# Fitting a nanobody to a CoA-binding domain

The site on this CoA-binding domain-containing protein from Bacteroidota poses a mixed chemical problem. Nonpolar side chains from helices, strands and loops lie among polar groups, so a binder has to cover the greasy surface without leaving those groups cut off from both water and hydrogen-bond partners.

Target sequence: MKKKTLVLGASLKPNRYSNIAINRLVSNNQPTVAIGLREGTVNGVTIEKEQVDFKDIDTVTLYLGAKHQPEYYEYIVSLNPKRVIFNPGTENPEFYKILKANNIEVDLACTLVMLATNQY

Starting binder, a 120-residue nanobody (VHH): QVQLVESGGGVVQPGRSLRLSCAASGFTPNIMMAGWYRQAPGKQRELVASIFWPSGGTNYADSVKGRFTISRDNSKNTMYLQMNSLKPEDTAVYYCATFEVTPPGVNVYWGQGTQVTVSS

Predicted structure:
């Protein structure tokens, strides 16, 4: 089943977890879009700098620390994803409350391990 | 080098409980998930329960929800599987596994397995 994914906090640097996640999502045949601080392309996925109104987002996977998340609360809710994955180091109980109030699943996990273990 | 040792398997009657332990050595900061897998004769190995190490988030196979509980003791680098209300279909070799994120991939480490047999 395909789960269109927004990688939030995407990086052009190959050794960064968000960069690896884009590559793994693409090779897992998941439709992938990305937002990060620097425009560019990773494995055919364009990293946008702006809060683009992407349609039909199933999953948002976070590679942003909690202090950088508040500017995205309304944006992520507006995308109406089924779930938001909080990768290690991105935990934010304040945001869990907002997501749950909007019927968006909170998933405390690791995207790379989920893909490697067929739990995505 | 991560090494995993399972214990606590045995032969029990239906309806009884067992507690499996997985003692780990050589843990690295990049271990992101640990889990219990099981393999019944003639079946593929399947994920039973997992715990994401940094966050403590857990996941369970549908067949064991409400009966099995995964837990951890970080001070001892030990993971547990409490198995209640055991059924004959729970009969399998149970394996402890840990998953290390090592860019660009994920390494898995397996224990040797412990037999659980549920029969009257």
């Amino acid at each position: 089943m395909k789960k269109k994914t927004l990688v939030l906090g995407a990086s052009l640097k190959p050794n960064r977890y968000s960069n690896i996640a884009i590559n793994r999502l693409v090779s897992n045949n998941q439709p992938t879009v990305a937002i990060g601080l620097r425009e560019g392309t990773v494995n055919g996925v364009t990293i946008e700098k702006e809060q683009v109104d992407f349609k039909d987002i199933d999953t948002v996977t976070l590679y942003l620390g909690a202090k950088h998340q508040p500017e995205y609360y309304e944006y992520i809710v507006s995308l109406n994803p089924k779930r938001v994955i909080f990768n290690p180091g991105t935990e934010n109980p304040e945001f869990y409350k907002i997501l749950k109030a909007n019927n968006i699943e909170v998933d405390l996990a690791c995207t790379l391990v989920m893909l490697a273990t067929n739990q995505y | 080098q991560v090494q995993l040792v399972e214990s606590g398997g045995g032969v029990v009657q239906p309806g009884r409980s067992l507690r499996l332990s997985c003692a780990a050595s050589g843990f690295t900061p990049n271990i992101m998930m640990a889990g219990w897998y099981r393999q019944a004769p003639g079946k593929q190995r399947e994920l039973v329960a997992s715990i994401f190490w940094p966050s403590g988030g857990t996941n369970y196979a549908d067949s064991v929800k409400g009966r099995f509980t995964i837990s951890r003791d970080n001070s001892k680098n030990t993971m547990y599987l409490q198995m209640n209300s055991l059924k004959p279909e729970d009969t399998a070799v149970y394996y402890c596994a840990t998953f290390e994120v090592t860019p660009p991939g994920v390494n898995v480490y397996w224990g040797q397995g412990t037999q659980v047999t549920v029969s009257s």

Numbering is sequential along each chain and follows no antibody scheme. All structures and binding effects here are computed, and would need experiments to confirm them. Each trial alters the current lead, meaning the best design so far.

## Trial 1: M33I + N59E

With M33I + N59E, binding is expected to fall sharply relative to the starting design. Beforehand, Met33 in CDR1 rests on target Val113, and Asn59 in CDR2 hydrogen-bonds to target Gln119. The variant, with a branched side chain at one position and a new negative charge at the other, cannot be placed reliably on the target. Neither change can be blamed alone, and both are dropped.

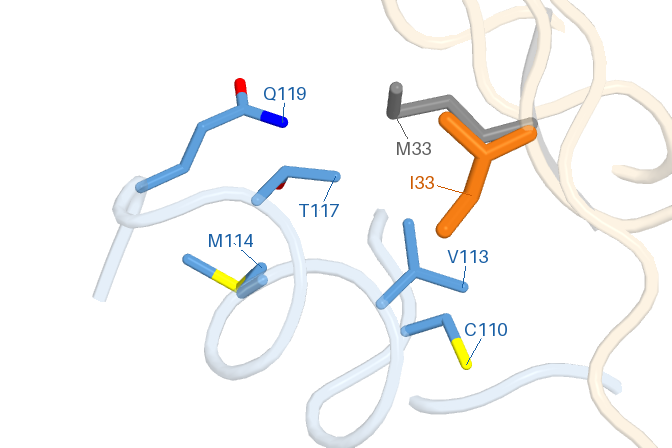
M33I laid onto the earlier pose near target Cys110, Val113 and Gln119, with the old side chain gray, the new one orange and target residues blue. In every panel, a dashed line is a polar contact in that particular model; the discussion ignores those that don't recur across predictions.

## Trial 2: M33Q

As for M33Q, the binder ends up with better predicted binding. Where Met33 leans on target Val113, Gln33 hydrogen-bonds to the backbone of target Cys110, offering an amide at a similar reach.

The pose also shifts. Target Gln119 loses its bond to binder Ser50 but gains framework partners: packing from Tyr37 and backbone hydrogen bonds from Arg45 and Leu47. Binder Met32 and Phe52 come away from Cys110. The benefit may lie in this reseating as much as in the amide's bond. This variant becomes the current lead.

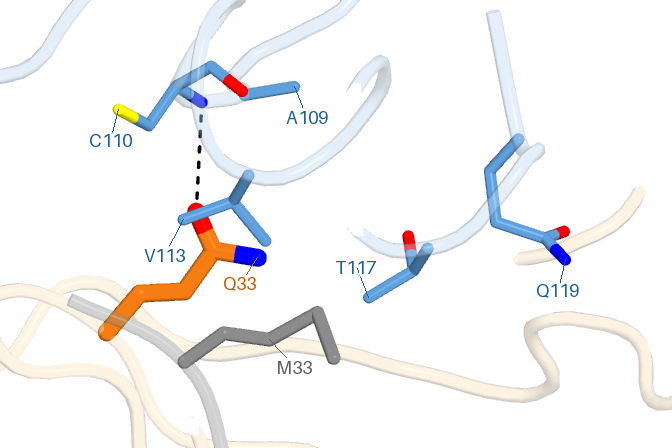
M33Q beside target Ala109, Cys110 and Val113.

## Trial 3: S50F

As far as modelled binding goes, S50F is detrimental. Ser50 in CDR2 only grazes target Leu108, whereas Phe50 lies against both Leu108 and Ala109. Despite some gains nearby, binder Gln33 loses its bond to target Cys110, and binder Tyr37 and Arg45 let go of target Gln119. The ring probably makes room for itself by displacing the binder. Ser50 stays.

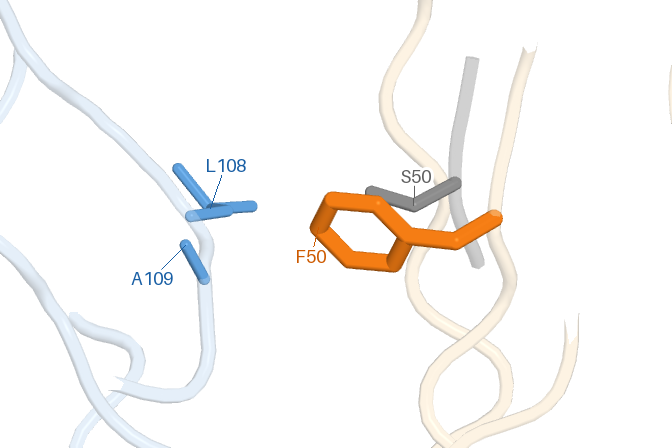
S50F with target Leu108 and Ala109.

## Trial 4: P54S

The P54S variant, set against the current lead, is predicted to be a much stronger binder. In the present pose, neither proline nor serine at this CDR2 position keeps a lasting contact with the target, and elsewhere binder Asn59 loses its packing against target Leu108. The contacts do not explain the gain, though removing proline's backbone constraint may let the loop settle better. P54S is carried forward with M33Q.

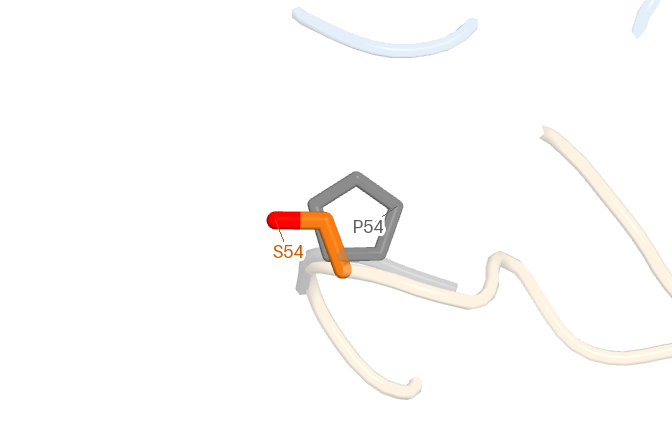
P54S, with no target residue near enough to draw.

## Trial 5: P103I

If we introduce P103I, the prediction is steady binding. Pro103 in CDR3 sits against target Tyr17 and Ile20; Ile103 keeps Ile20 and exchanges Tyr17 for Asn15. This looks like an even trade between nonpolar side chains, and the current lead keeps Pro103.

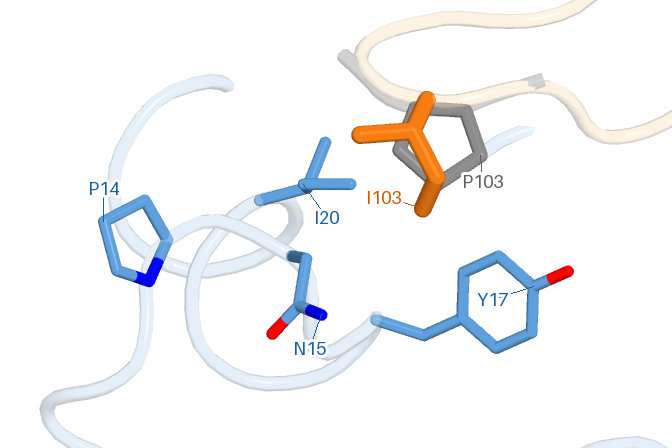
P103I among target Pro14, Asn15, Tyr17 and Ile20.

## Trial 6: M32E + P104A

The binder bearing M32E + P104A is computed to outperform the current lead. In CDR1, Met32 touches target Tyr17, Pro88 and Cys110, while Glu32 keeps only Pro88. In CDR3, the backbone hydrogen bond from Pro104 to target Arg24 gives way to a glancing contact from Ala104.

Other CDR3 residues engage more closely. Val101 gains a backbone hydrogen bond to target Tyr17 and packing against Cys110, and Val106 reaches target Ala116, although framework Tyr37 leaves target Thr117. A better seated CDR3 may explain the result, but neither change can be credited alone. Both are kept.

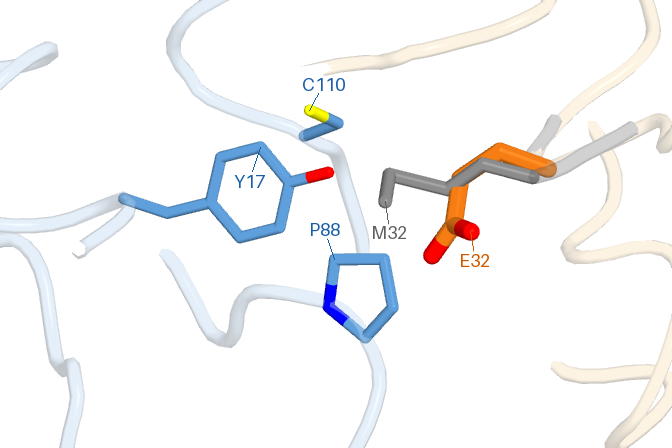
M32E with target Tyr17, Pro88 and Cys110.

## Trial 7: Q33F

Once Q33F is made, binding is expected to decrease relative to the current lead. Binder Gln33 bonds to the backbone of target Cys110 and by now also touches Val113. Phe33 covers target Ala109, Cys110 and Val113 but cannot form that bond. Binder Glu32, Val101 and Pro103 lose packing against target Pro88, Cys110 and Tyr17 respectively, suggesting that the ring crowds its neighbours. Gln33 stays.

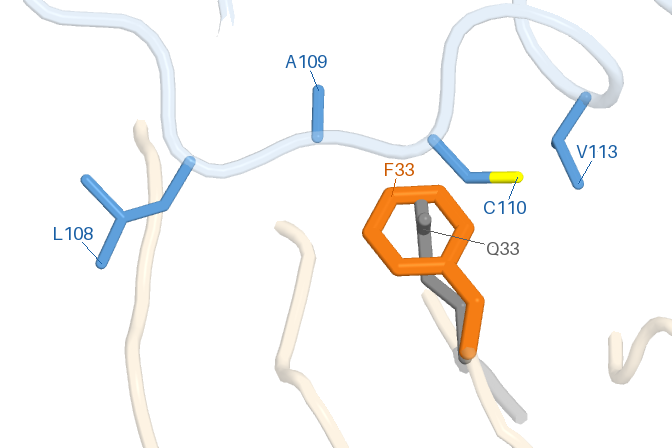
Q33F against target Leu108, Ala109, Cys110 and Val113.

## Trial 8: E100D

As for E100D, the binder is predicted to bind about as well as before. Neither acid at this CDR3 position holds a consistent contact with the target, so shortening the side chain while keeping its charge plausibly matters little. Binder Gln33 loses its packing against target Val113 at no evident cost. The change is not adopted.

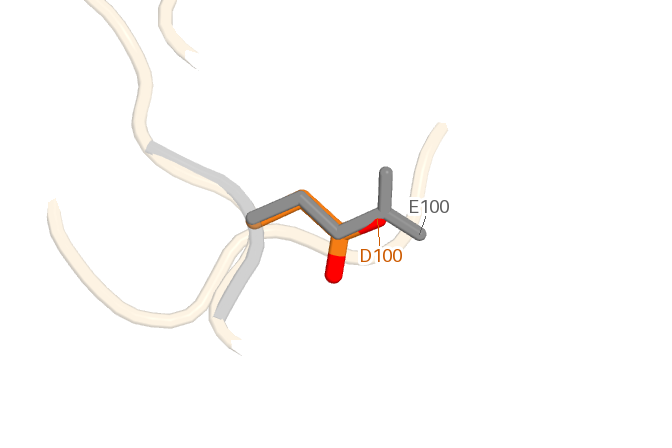
E100D, with no target residue within drawing range.

## Trial 9: N59Y

For predicted binding, N59Y is detrimental. Asn59 in CDR2 skims the target strand at Val106, Asp107 and Leu108, while Tyr59 settles against Asp107. The ring may shield that carboxylate from water without compensating for it, but the contacts alone leave the cause uncertain. Asn59 is retained.

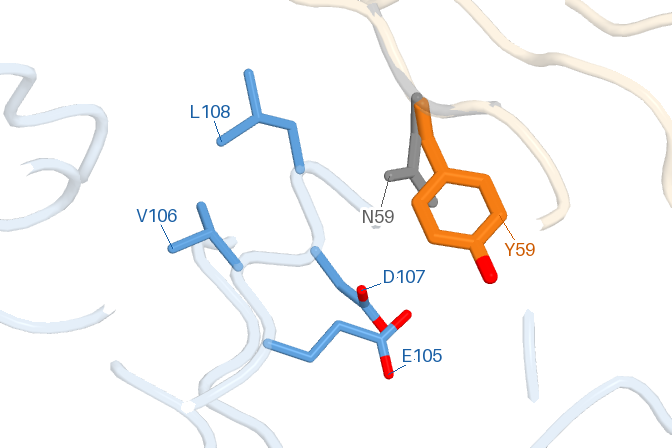
N59Y alongside target Glu105, Val106, Asp107 and Leu108.

## Trial 10: F99L

The F99L variant, set against the current lead, is modelled as a weaker binder. Phe99 in CDR3 spans target Val113 and Thr117, about a helical turn apart; the smaller Leu99 reaches only Val113. Binder Gln33 also loses its bond to target Cys110, while binder Asn59 gains contact with target Leu108. The ring's breadth appears to steady the binder on this helix, and Phe99 stays.

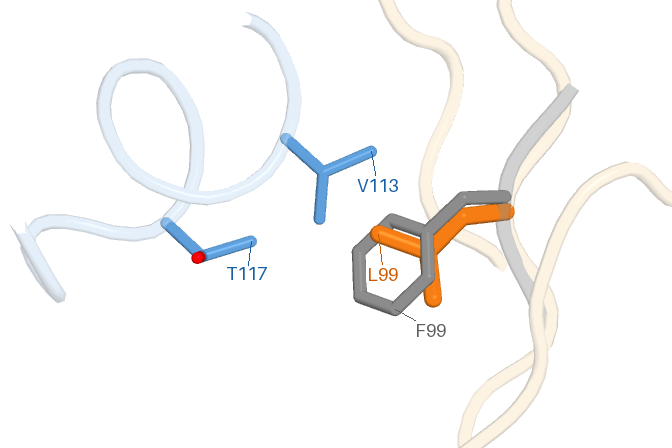
F99L facing target Val113 and Thr117.

## Trial 11: F52M + G57F

If we introduce F52M + G57F, both in CDR2, predicted binding is far looser. Phe52 covers target Asn87, Pro88, Glu91, Leu108 and Ala109, of which Met52 keeps only Pro88 and Ala109. Gly57 hardly meets target Leu108, whereas Phe57 presses on it and on Glu91.

Hydrogen bonds from binder Ser55 to target Glu91 and from binder Gln33 to target Cys110 disappear. A new bond from binder Asn59 to the Leu108 backbone does not make up for this, nor does separating binder Asp62 from the like-charged target Glu105. Lost aromatic coverage, added bulk or both could be responsible. Neither change is kept.

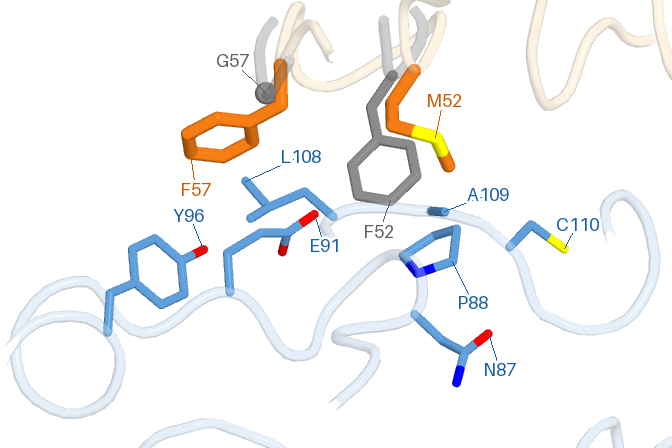
F52M + G57F near target Asn87, Pro88, Glu91, Leu108 and Ala109.

## Trial 12: Q33I

The binder bearing Q33I is predicted to perform like the current lead. Ile33 gives up glutamine's bond to the target Cys110 backbone and its contact with Val113, nestling instead against target Pro88 and Cys110. Binder Asn59 also gains packing against target Leu108. Compact nonpolar contact can apparently replace the hydrogen bond. Isoleucine is therefore tolerated in this background, although that does not settle which change hurt in trial 1. Gln33 remains.

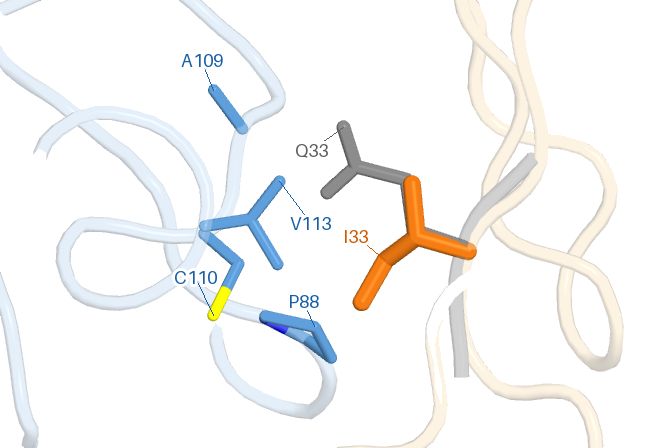
Q33I with target Pro88, Ala109, Cys110 and Val113.

## Trial 13: S50Y

With S50Y, binding is expected to fall far below that of the current lead. Binder Ser50 merely brushes target Leu108, while Tyr50 hydrogen-bonds to its backbone and packs against Leu108 and Ala109. Binder Asp62 also moves clear of target Glu105. However, target Cys110 loses both the bond from binder Gln33 and the packing from binder Val101. As with phenylalanine, a ring here seems to gain local contact at the expense of the wider fit. Ser50 stays.

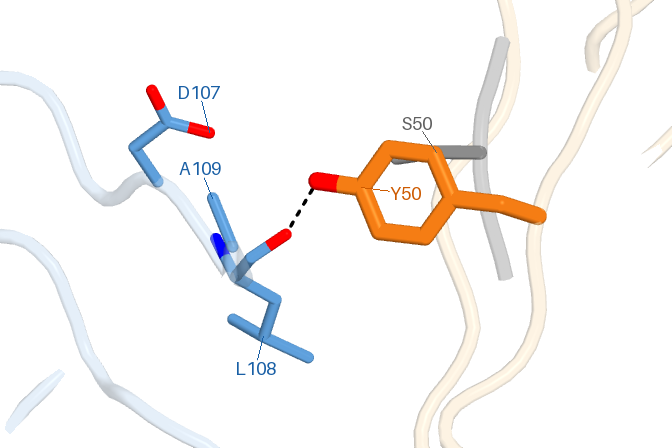
S50Y beside target Asp107, Leu108 and Ala109.

## Trial 14: E32F

As for E32F, the binder ends up with worse computed binding. Glu32 in CDR1 touches target Pro88, and Phe32 adds Cys110 with no contact lost elsewhere, so the contacts do not account for the decline. A polar side chain may suit this position better, which would also fit the earlier replacement of methionine. Glu32 is retained.

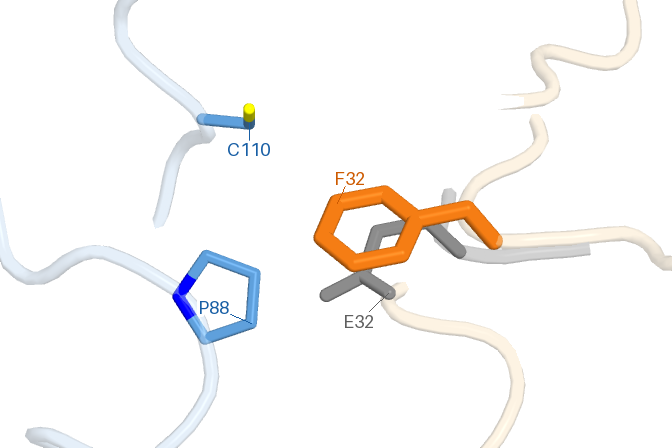
E32F next to target Pro88 and Cys110.

## Trial 15: G57Q

As far as predicted binding goes, G57Q is strongly detrimental. Gly57 in CDR2 makes only faint contact with target Leu108, while Gln57 lies against target Glu91. Binder Asn59 gains packing against Leu108, but binder Val101 leaves target Cys110. The loop may need glycine's small size or backbone freedom, a reading consistent with the trial containing G57F. Gly57 stays.

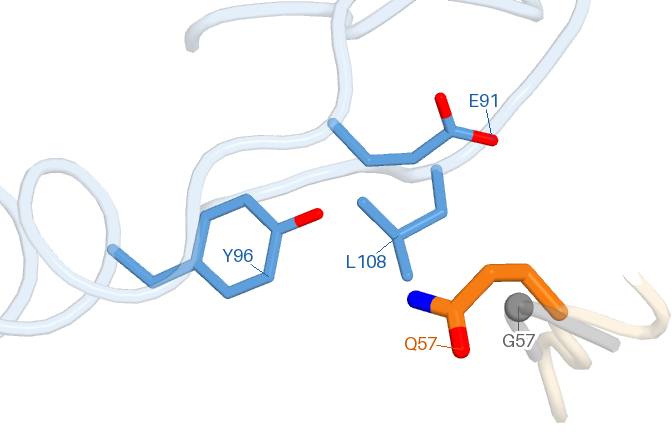
G57Q with target Glu91, Tyr96 and Leu108.

## Trial 16: F52Y + V106H

The F52Y + V106H variant, set against the current lead, is predicted to be a much weaker binder. Phe52 in CDR2 covers the target patch around Pro88 and Ala109, and Val106 in CDR3 rests on target Leu112 and Ala116. No dependable pose emerges for the variant, so its contacts are unknown. Both changes add size and polarity at largely nonpolar contacts, and either could be at fault. Both are dropped.

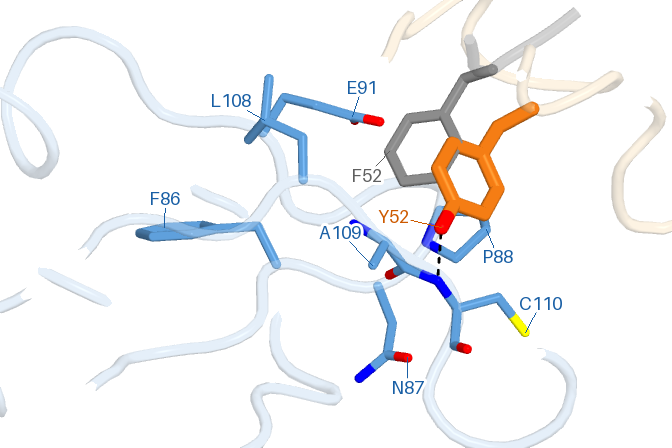
F52Y shown with target Asn87, Pro88, Glu91, Leu108 and Ala109.

## The final design: M32E + M33Q + P54S + P104A

The best design overall is the one formed in trial 6. It is predicted to bind far better than the start, and its interface is modelled with confidence.

Final sequence: QVQLVESGGGVVQPGRSLRLSCAASGFTPNIEQAGWYRQAPGKQRELVASIFWSSGGTNYADSVKGRFTISRDNSKNTMYLQMNSLKPEDTAVYYCATFEVTPAGVNVYWGQGTQVTVSS

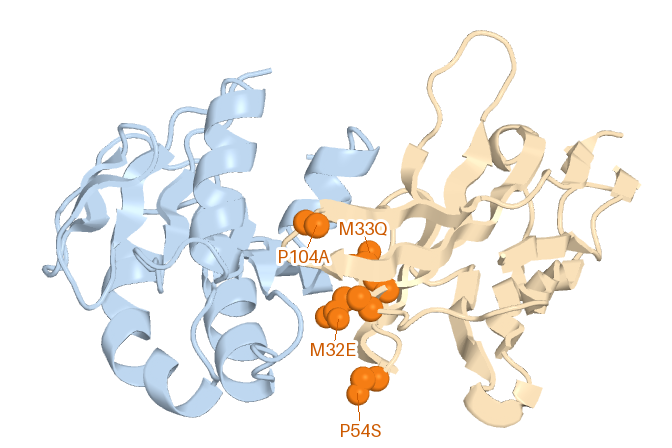
The whole final complex, with the target pale blue, the binder pale orange and side chains that differ from the start as orange spheres.

## What this target wants from a binder

The predictions favor a nonpolar core built around two binder rings: Phe52 over target Pro88, Leu108 and Ala109, and Phe99 across target Val113 and Thr117. Only Phe99 is tested on its own. Compact CDR3 residues extend this surface, with Val101 on target Tyr17 and Cys110, Pro103 on Tyr17, and binder Val106 on target Leu112 and Ala116.

Modelled hydrogen bonds run from binder Gln33 to the target Cys110 backbone, from Ser55 to target Glu91, and from the Leu47 and Val101 backbones to target Gln119 and Tyr17. Binder position 33 does best with glutamine or isoleucine, and position 54 strongly prefers serine to proline despite having no steady contact. Glu32 and Ala104 are favored as a pair, while Asp100 and Ile103 are tolerated.

The predictions argue against aromatic rings at binder positions 32, 33, 50 and 59, against enlarging Gly57, and against shrinking Phe99. Extra local contact often comes with weaker predicted binding here, frequently alongside a loosened hold around target Cys110, so each change is best judged by what happens to the whole interface.